Q: The target is a bacterial transposase, with this sequence: MANKKINVDEKRYSDIPVWRRYTLTIEEAAGYYHIGEGKLRMLIDTHPNEDFYMMNGNRVLIKREKFERYLDHATAI

The starting binder is a nanobody, numbered sequentially along its chain: QLQLVESGGGLVQAGGSMRLSCAASRNIDYYIIGWHRQAPGKQRELVAKIFGLYASYADSVKGRFTISRDNTKNTVYLQMNSLKVEDTAVYYCAAQEFGGTEPYWGQGTQVTVSS

This is the structural model for those sequences.
Amino acid sequence: MANKKINVDEKRYSDIPVWRRYTLTIEEAAGYYHIGEGKLRMLIDTHPNEDFYMMNGNRVLIKREKFERYLDHATAI
Amino acid sequence: QLQLVESGGGLVQAGGSMRLSCAASRNIDYYIIGWHRQAPGKQRELVAKIFGLYASYADSVKGRFTISRDNTKNTVYLQMNSLKVEDTAVYYCAAQEFGGTEPYWGQGTQVTVSS
Repeated sequence: MANKKINVDEKRYSDIPVWRRYTLTIEEAAGYYHIGEGKLRMLIDTHPNEDFYMMNGNRVLIKREKFERYLDHATAI
Repeated sequence: QLQLVESGGGLVQAGGSMRLSCAASRNIDYYIIGWHRQAPGKQRELVAKIFGLYASYADSVKGRFTISRDNTKNTVYLQMNSLKVEDTAVYYCAAQEFGGTEPYWGQGTQVTVSS
């Protein structure tokens, strides 16, 4: 049997990179995209009909793939 | 006002490599940055775009070109490998603040690929 005793905490943090997650918290998205949390919330507030975010109770979650599609196609560049 | 200055263009033989640089006049941490090109008689087309760790490429350059950024120098790079005559164009750097409406454009740098 291969010795695969991995510290569970290390595996949970190291094996799930942000670019592979379906949703990101505002904090994760702000860090990954270098936007700042306030600016990202402002974007969401000014684009209420876009589907790149969802509400989980009072928290906003960013749908990573849809947000990247928005970045690809909806900006002037 | 954000100013963008491209450099690194010139003449190169097919199969060669070249790196373009786009220097910004101020911090670009919250900008979407792209490289576009315009060949004679053609419309300007997106080549590559970068935002945070996310980069995307036109199909015609995938695997040959790499966009990267160095935030400590307010500079974005386009590394172009395996160049083809079809890559001959004026290359423009573009930047748009995330959530903004108007992009900023550089004046362009000529890339000429000879056979």

A: All structures and effects here come from computational prediction, with no binding measured.

Q: The first mutant combines I32V in CDR1 with T101K in CDR3. Binder I32 rests against target L71, T75 and I77, while T101 grazes target A76. Is the effect on affinity positive, negative or null?

A: Negative, as predicted, so the start remains the running best. No reliable bound pose emerges. The shorter valine may leave a gap against the target, but its effect can't be separated from the lysine's.

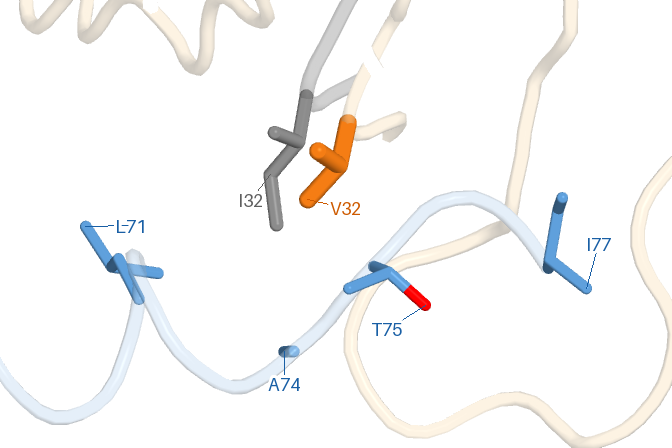
I32V beside target L71, A74, T75 and I77, with the old side chain gray, the new one orange and target residues blue. Dashes in these pictures mark polar contacts in a single prediction; a bond that most other predictions lack is treated as absent in the text.

Q: Binder P103, in CDR3, lies against target A76 and I77. How would you classify P103E: affinity-enhancing, affinity-reducing or neutral?

A: It is predicted to reduce affinity and is dropped. The binder's placement becomes uncertain. Glutamate probably suits those nonpolar neighbours poorly, and losing proline may also loosen the loop.

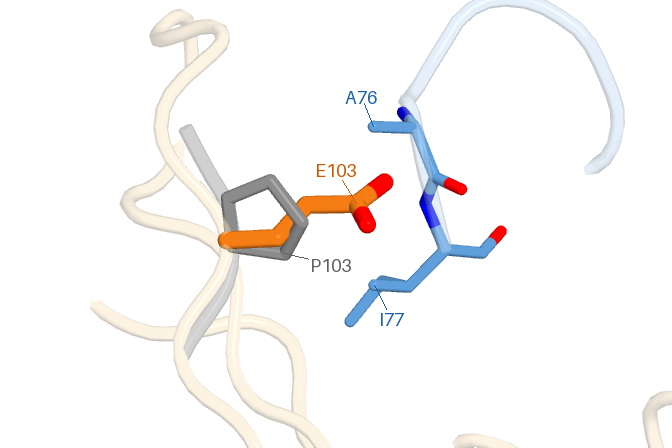
P103E overlaid on the earlier pose, with target A76 and I77.

Q: Next, Y30M in CDR1 comes with P103Y. Binder Y30 contacts target I35, and P103 contacts target A76 and I77. Is this a stronger binder than the running best?

A: No, it is expected to be weaker, and neither change stays. There is no dependable pose to inspect. Tyrosine might crowd the space proline fills, or methionine might replace the ring at 30 poorly.

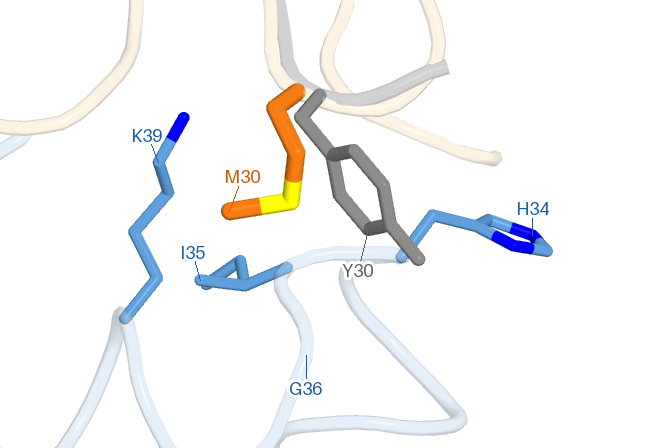
Y30M overlaid on the earlier pose, with target H34, I35, G36 and K39.

Q: In CDR2, binder G52 brushes target Y33 and H34, and S56 hydrogen-bonds to target D72. Would G52Y with S56R hurt the binder's grip?

A: No, predicted binding holds about steady, and the running best is unchanged. Y52 leans on target I35 and binder H36 gains contact with target I77, while R56 only skims target E68 and D72. The added packing may offset the lost hydrogen bond.

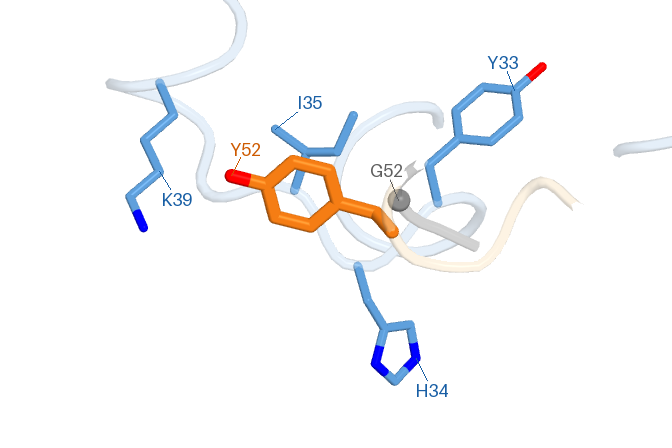
G52Y with the old binder overlaid on the new pose, near target Y33, H34, I35 and K39.

Q: Binder Y54, in CDR2, sits against target Y33, E68 and D72 and hydrogen-bonds to D72. P103 meets target A76 and I77. With Y54R and P103E, would the binder hold on more firmly?

A: No, less firmly in the prediction, so both are set aside. The complex has no trustworthy arrangement. P103E is already unfavourable alone, so this says little about arginine at 54.

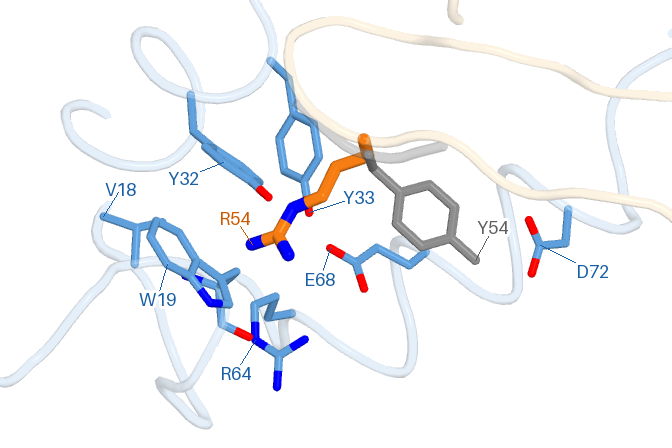
Y54R overlaid on the earlier pose, with target V18, W19, Y32, Y33, R64, E68 and D72.

Q: G52E replaces the glycine that lightly touches target Y33 and H34. Does it improve recognition of the target?

A: No, predicted recognition worsens, and glycine stays. No clear pose results. Since tyrosine is tolerated here alongside S56R, the trouble may be glutamate's charge more than its size.

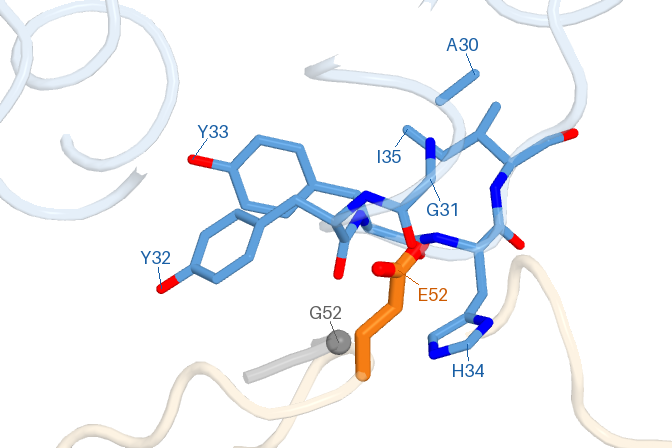
G52E overlaid on the earlier pose, with target A30, G31, Y32, Y33, H34 and I35.

Q: Binder F51, in CDR2, nestles among target Y33, I35, F67 and L71. Is the effect of F51W on affinity positive, negative or null?

A: The computed effect is negative, and the change is discarded. The binder can't be placed with confidence. Tryptophan's larger ring system is probably too bulky for this hydrophobic patch.

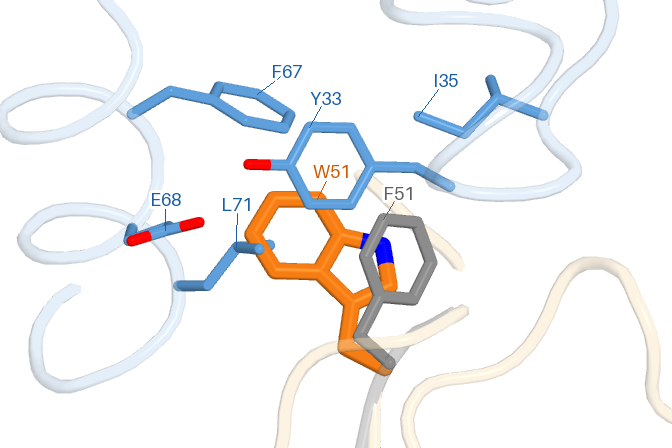
F51W overlaid on the earlier pose, with target Y33, I35, F67, E68 and L71.

Q: Binder D29, in CDR1, just reaches target H34. Would you class D29K as enhancing affinity, reducing it or neutral?

A: Reducing it, according to the prediction, so aspartate stays. The pose is unresolved. Reversing the charge beside a histidine could be unfavourable, but so faint a contact explains little.

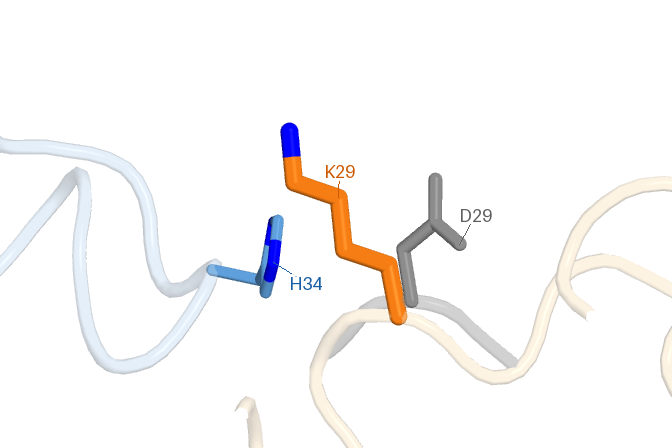
D29K overlaid on the earlier pose, with target H34.

Q: F51I puts a branched aliphatic side chain in place of the ring touching target Y33, I35, F67 and L71. Is this mutant stronger than the running best?

A: Yes, it is predicted to be far stronger, and it becomes the running best. I51 keeps only the contact with target L71, and binder K49, F98 and P103 each lose some packing. However, the backbone of binder D29 now hydrogen-bonds to target H34, and binder G52 and L53 form backbone-to-backbone bonds with target Y33 and Y32, respectively. The smaller side chain probably lets the loops settle close enough to make these bonds.

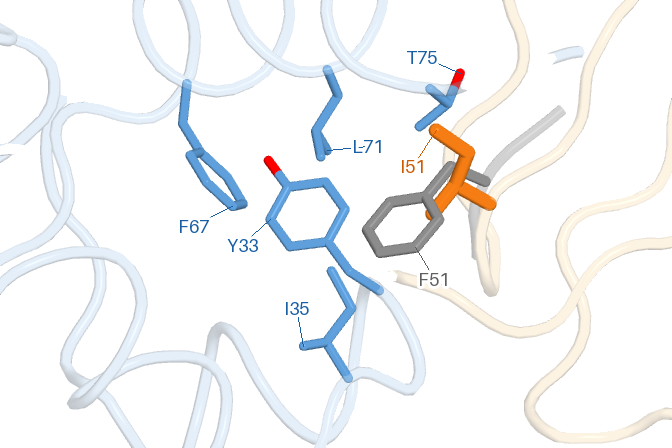
F51I with target Y33, I35, F67, L71 and T75.

Q: Binder I51 now touches target L71. In CDR3, F98 contacts target I35, L71 and T75, and its backbone bonds to target K39. Would I51Q with F98I hurt the grip?

A: Yes, modelled binding weakens greatly, and neither is kept. No credible pose remains. Glutamine brings a polar group to a nonpolar surface, and isoleucine lacks phenylalanine's reach, so either could be responsible.

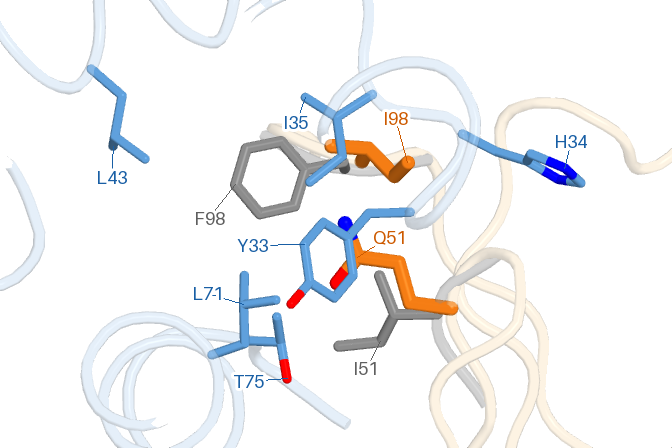
I51Q and F98I overlaid on the earlier pose, with target Y33, H34, I35, L43, L71 and T75.

Q: Binder Y54 lies along target Y33, E68 and D72, now hydrogen-bonding to both R69 and D72. Would Y54H give a firmer hold?

A: No, the expected hold is less firm, so tyrosine stays. H54 still meets target Y33 and E68 and bonds to D72, but loses the R69 bond and the packing against D72. The smaller ring seems unable to span the same surface.

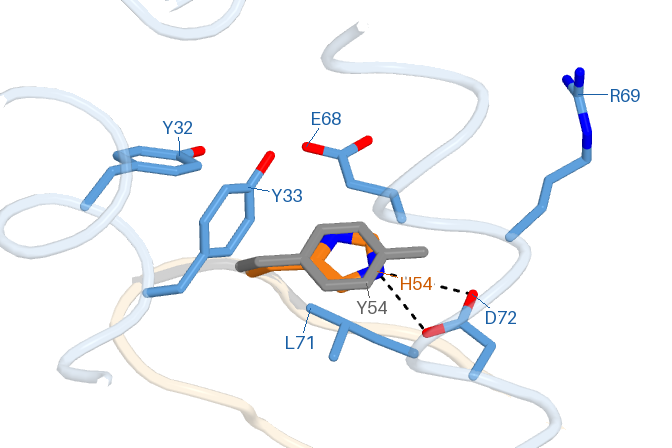
Y54H with target Y32, Y33, E68, R69, L71 and D72.

Q: Binder D29 bonds to target H34 through both backbone and side chain, and binder Y30 rests on that same histidine. Does D29I with Y30L improve recognition?

A: No, computed recognition is much worse, and both are dropped. The bound arrangement is uncertain. Isoleucine's side chain can't hydrogen-bond and leucine has no aromatic ring, so the pair plausibly loosens the hold on target H34.

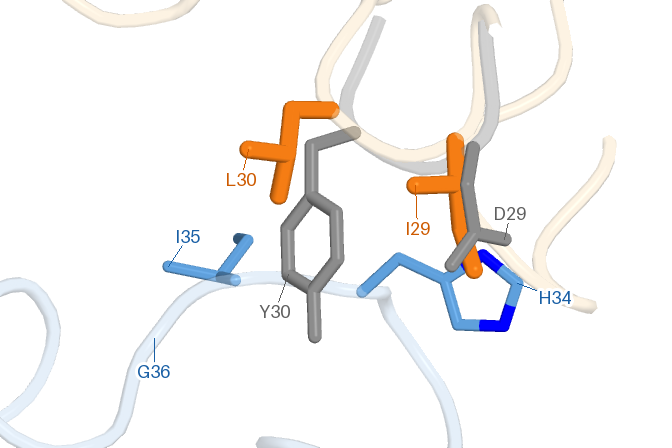
D29I and Y30L overlaid on the earlier pose, with target H34, I35 and G36.

Q: In CDR2, binder L53 presses against target Y32 and pairs with its backbone, while Y54 engages target Y33, E68, R69 and D72. Is the effect of L53V with Y54K positive, negative or null?

A: Strongly negative for predicted affinity, so the running best stands. No pose is dependable. Valine's branching might disturb the backbone pairing, and lysine lacks tyrosine's flat face, but their shares are unknown.

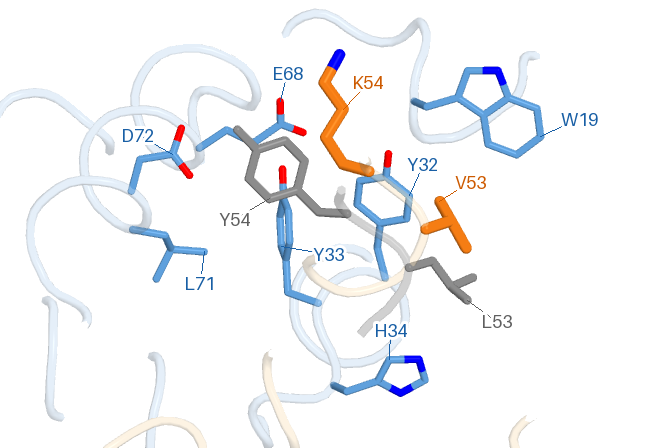
L53V and Y54K with target W19, Y32, Y33, H34, E68, L71 and D72.

Q: Binder I33, in CDR1, grazes target I77, and I51 contacts target L71. How would you classify I33V with I51F?

A: As sharply affinity-reducing in the prediction, so neither carries forward. V33 still grazes target I77. F51 contacts target I35, F67 and L71, and some packing appears elsewhere. But binder D29 loses its backbone bond to target H34, Y30 leaves that histidine, and L53 loses its backbone bond to target Y32. Given the result of F51I alone, the restored ring is the likelier cause.

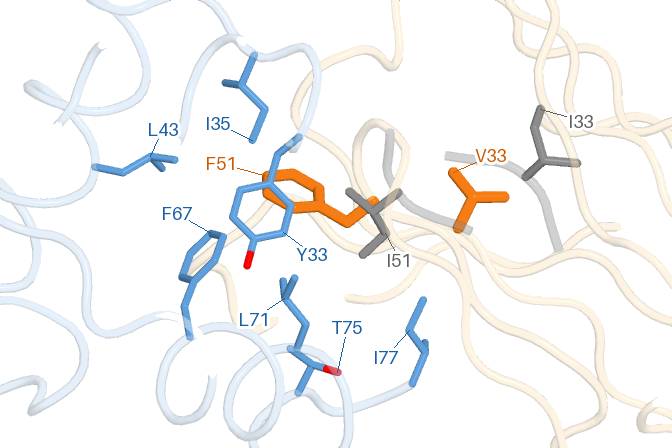
I33V and I51F with target Y33, I35, L43, F67, L71, T75 and I77.

Q: Y54R alone replaces the tyrosine that touches target Y33 and E68 and bonds to R69 and D72. Is that a stronger binder than the running best?

A: No, it is modelled as weaker and isn't adopted. R54 forms salt bridges with target E68 and D72 and touches Y32, while binder K49 gains a bond to the backbone of target I77. These apparently fail to repay the lost contacts with target Y33 and R69. Salt bridges can add little when their charges must first shed water.

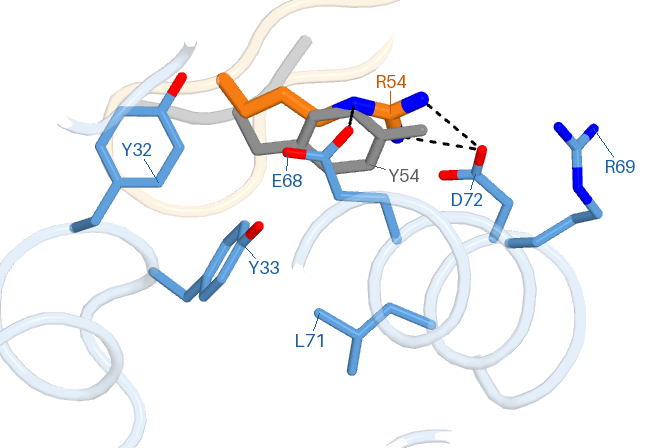
Y54R with target Y32, Y33, E68, R69, L71 and D72.

Q: In CDR2, binder K49 bonds to target T75 and the backbone of D72, and lies against I77. Binder S56 also bonds to target D72. Would K49N with S56R hurt the grip?

A: Yes, binding is expected to weaken severely, and both are rejected. No convincing pose is found. Asparagine is probably too short to replace lysine's bonds. S56R is tolerated alongside G52Y in the starting binder, which casts suspicion on K49N without isolating it.

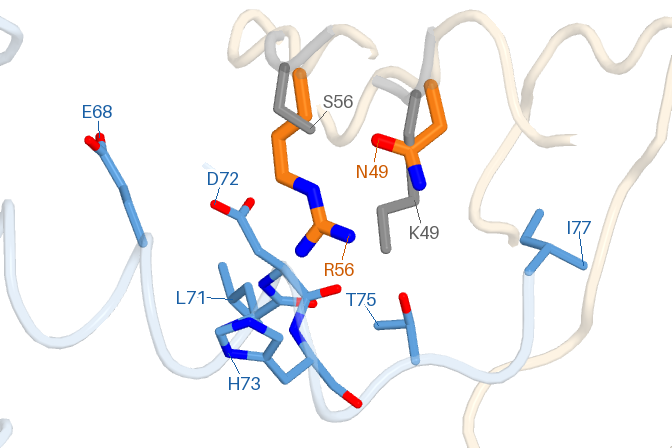
K49N and S56R overlaid on the earlier pose, with target E68, L71, D72, H73, T75 and I77.

Q: Binder A55, in CDR2, has no consistent target contact, and Q96, in CDR3, touches target I77. With A55T and Q96V, would the binder hold on more firmly?

A: Yes, more firmly by prediction, making this the running best. V96 contacts both target A76 and I77, binder Y30 adds target I35, and T55 still makes no lasting contact. Valine plausibly suits that nonpolar surface better than glutamine, though an indirect contribution from T55 can't be excluded.

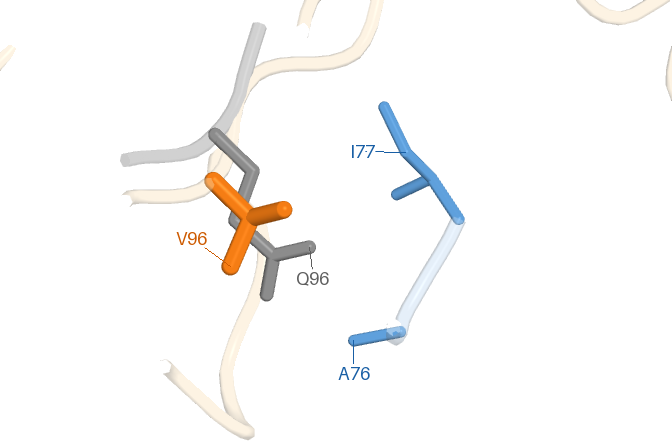
Q96V with target A76 and I77.

Q: Which design comes out best overall?

A: The one carrying F51I, A55T and Q96V, which has a confidently modelled interface and is predicted to bind far better than the start: QLQLVESGGGLVQAGGSMRLSCAASRNIDYYIIGWHRQAPGKQRELVAKIIGLYTSYADSVKGRFTISRDNTKNTVYLQMNSLKVEDTAVYYCAAVEFGGTEPYWGQGTQVTVSS

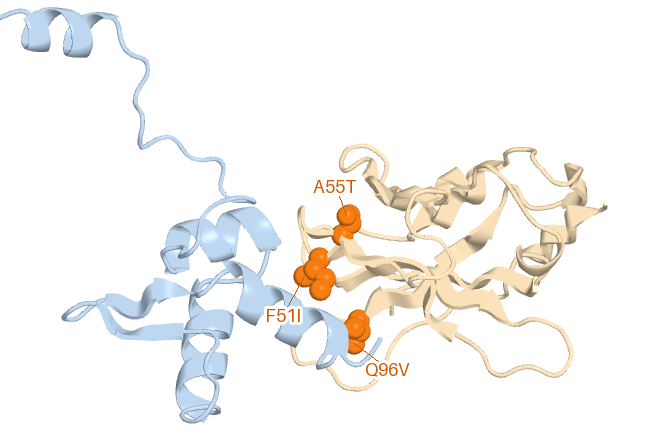
The whole final complex, with the target pale blue, the binder pale orange and side chains that differ from the start as orange spheres.

Q: What does this target want from a binder?

A: The predictions favor a compact hydrophobic residue at binder position 51, with isoleucine against target L71. That appears to let binder G52 and L53 pair with the backbone of target Y33 and Y32, and binder D29 bond to target H34, with Y30 packed alongside.

They also favor tyrosine at 54, which combines ring packing with bonds to target R69 and D72, and a long hydrogen-bond donor at 49, where lysine reaches target T75 and the backbone of L71 and D72. Nonpolar binder residues I32, A94, V96 and P103 gather around the target's terminal I77, while binder F98 covers target I35, K39, L43 and L71. Support for positions 30, 32, 49, 53, 96 and 98 comes from contacts and paired changes, and for 94 from contacts alone, so it is less certain.

The predictions argue against aromatic bulk at 51, glutamate at 52 or 103, lysine at 29, and histidine or arginine at 54. Extra packing or new salt bridges seem a poor trade here when they displace well-placed hydrogen bonds.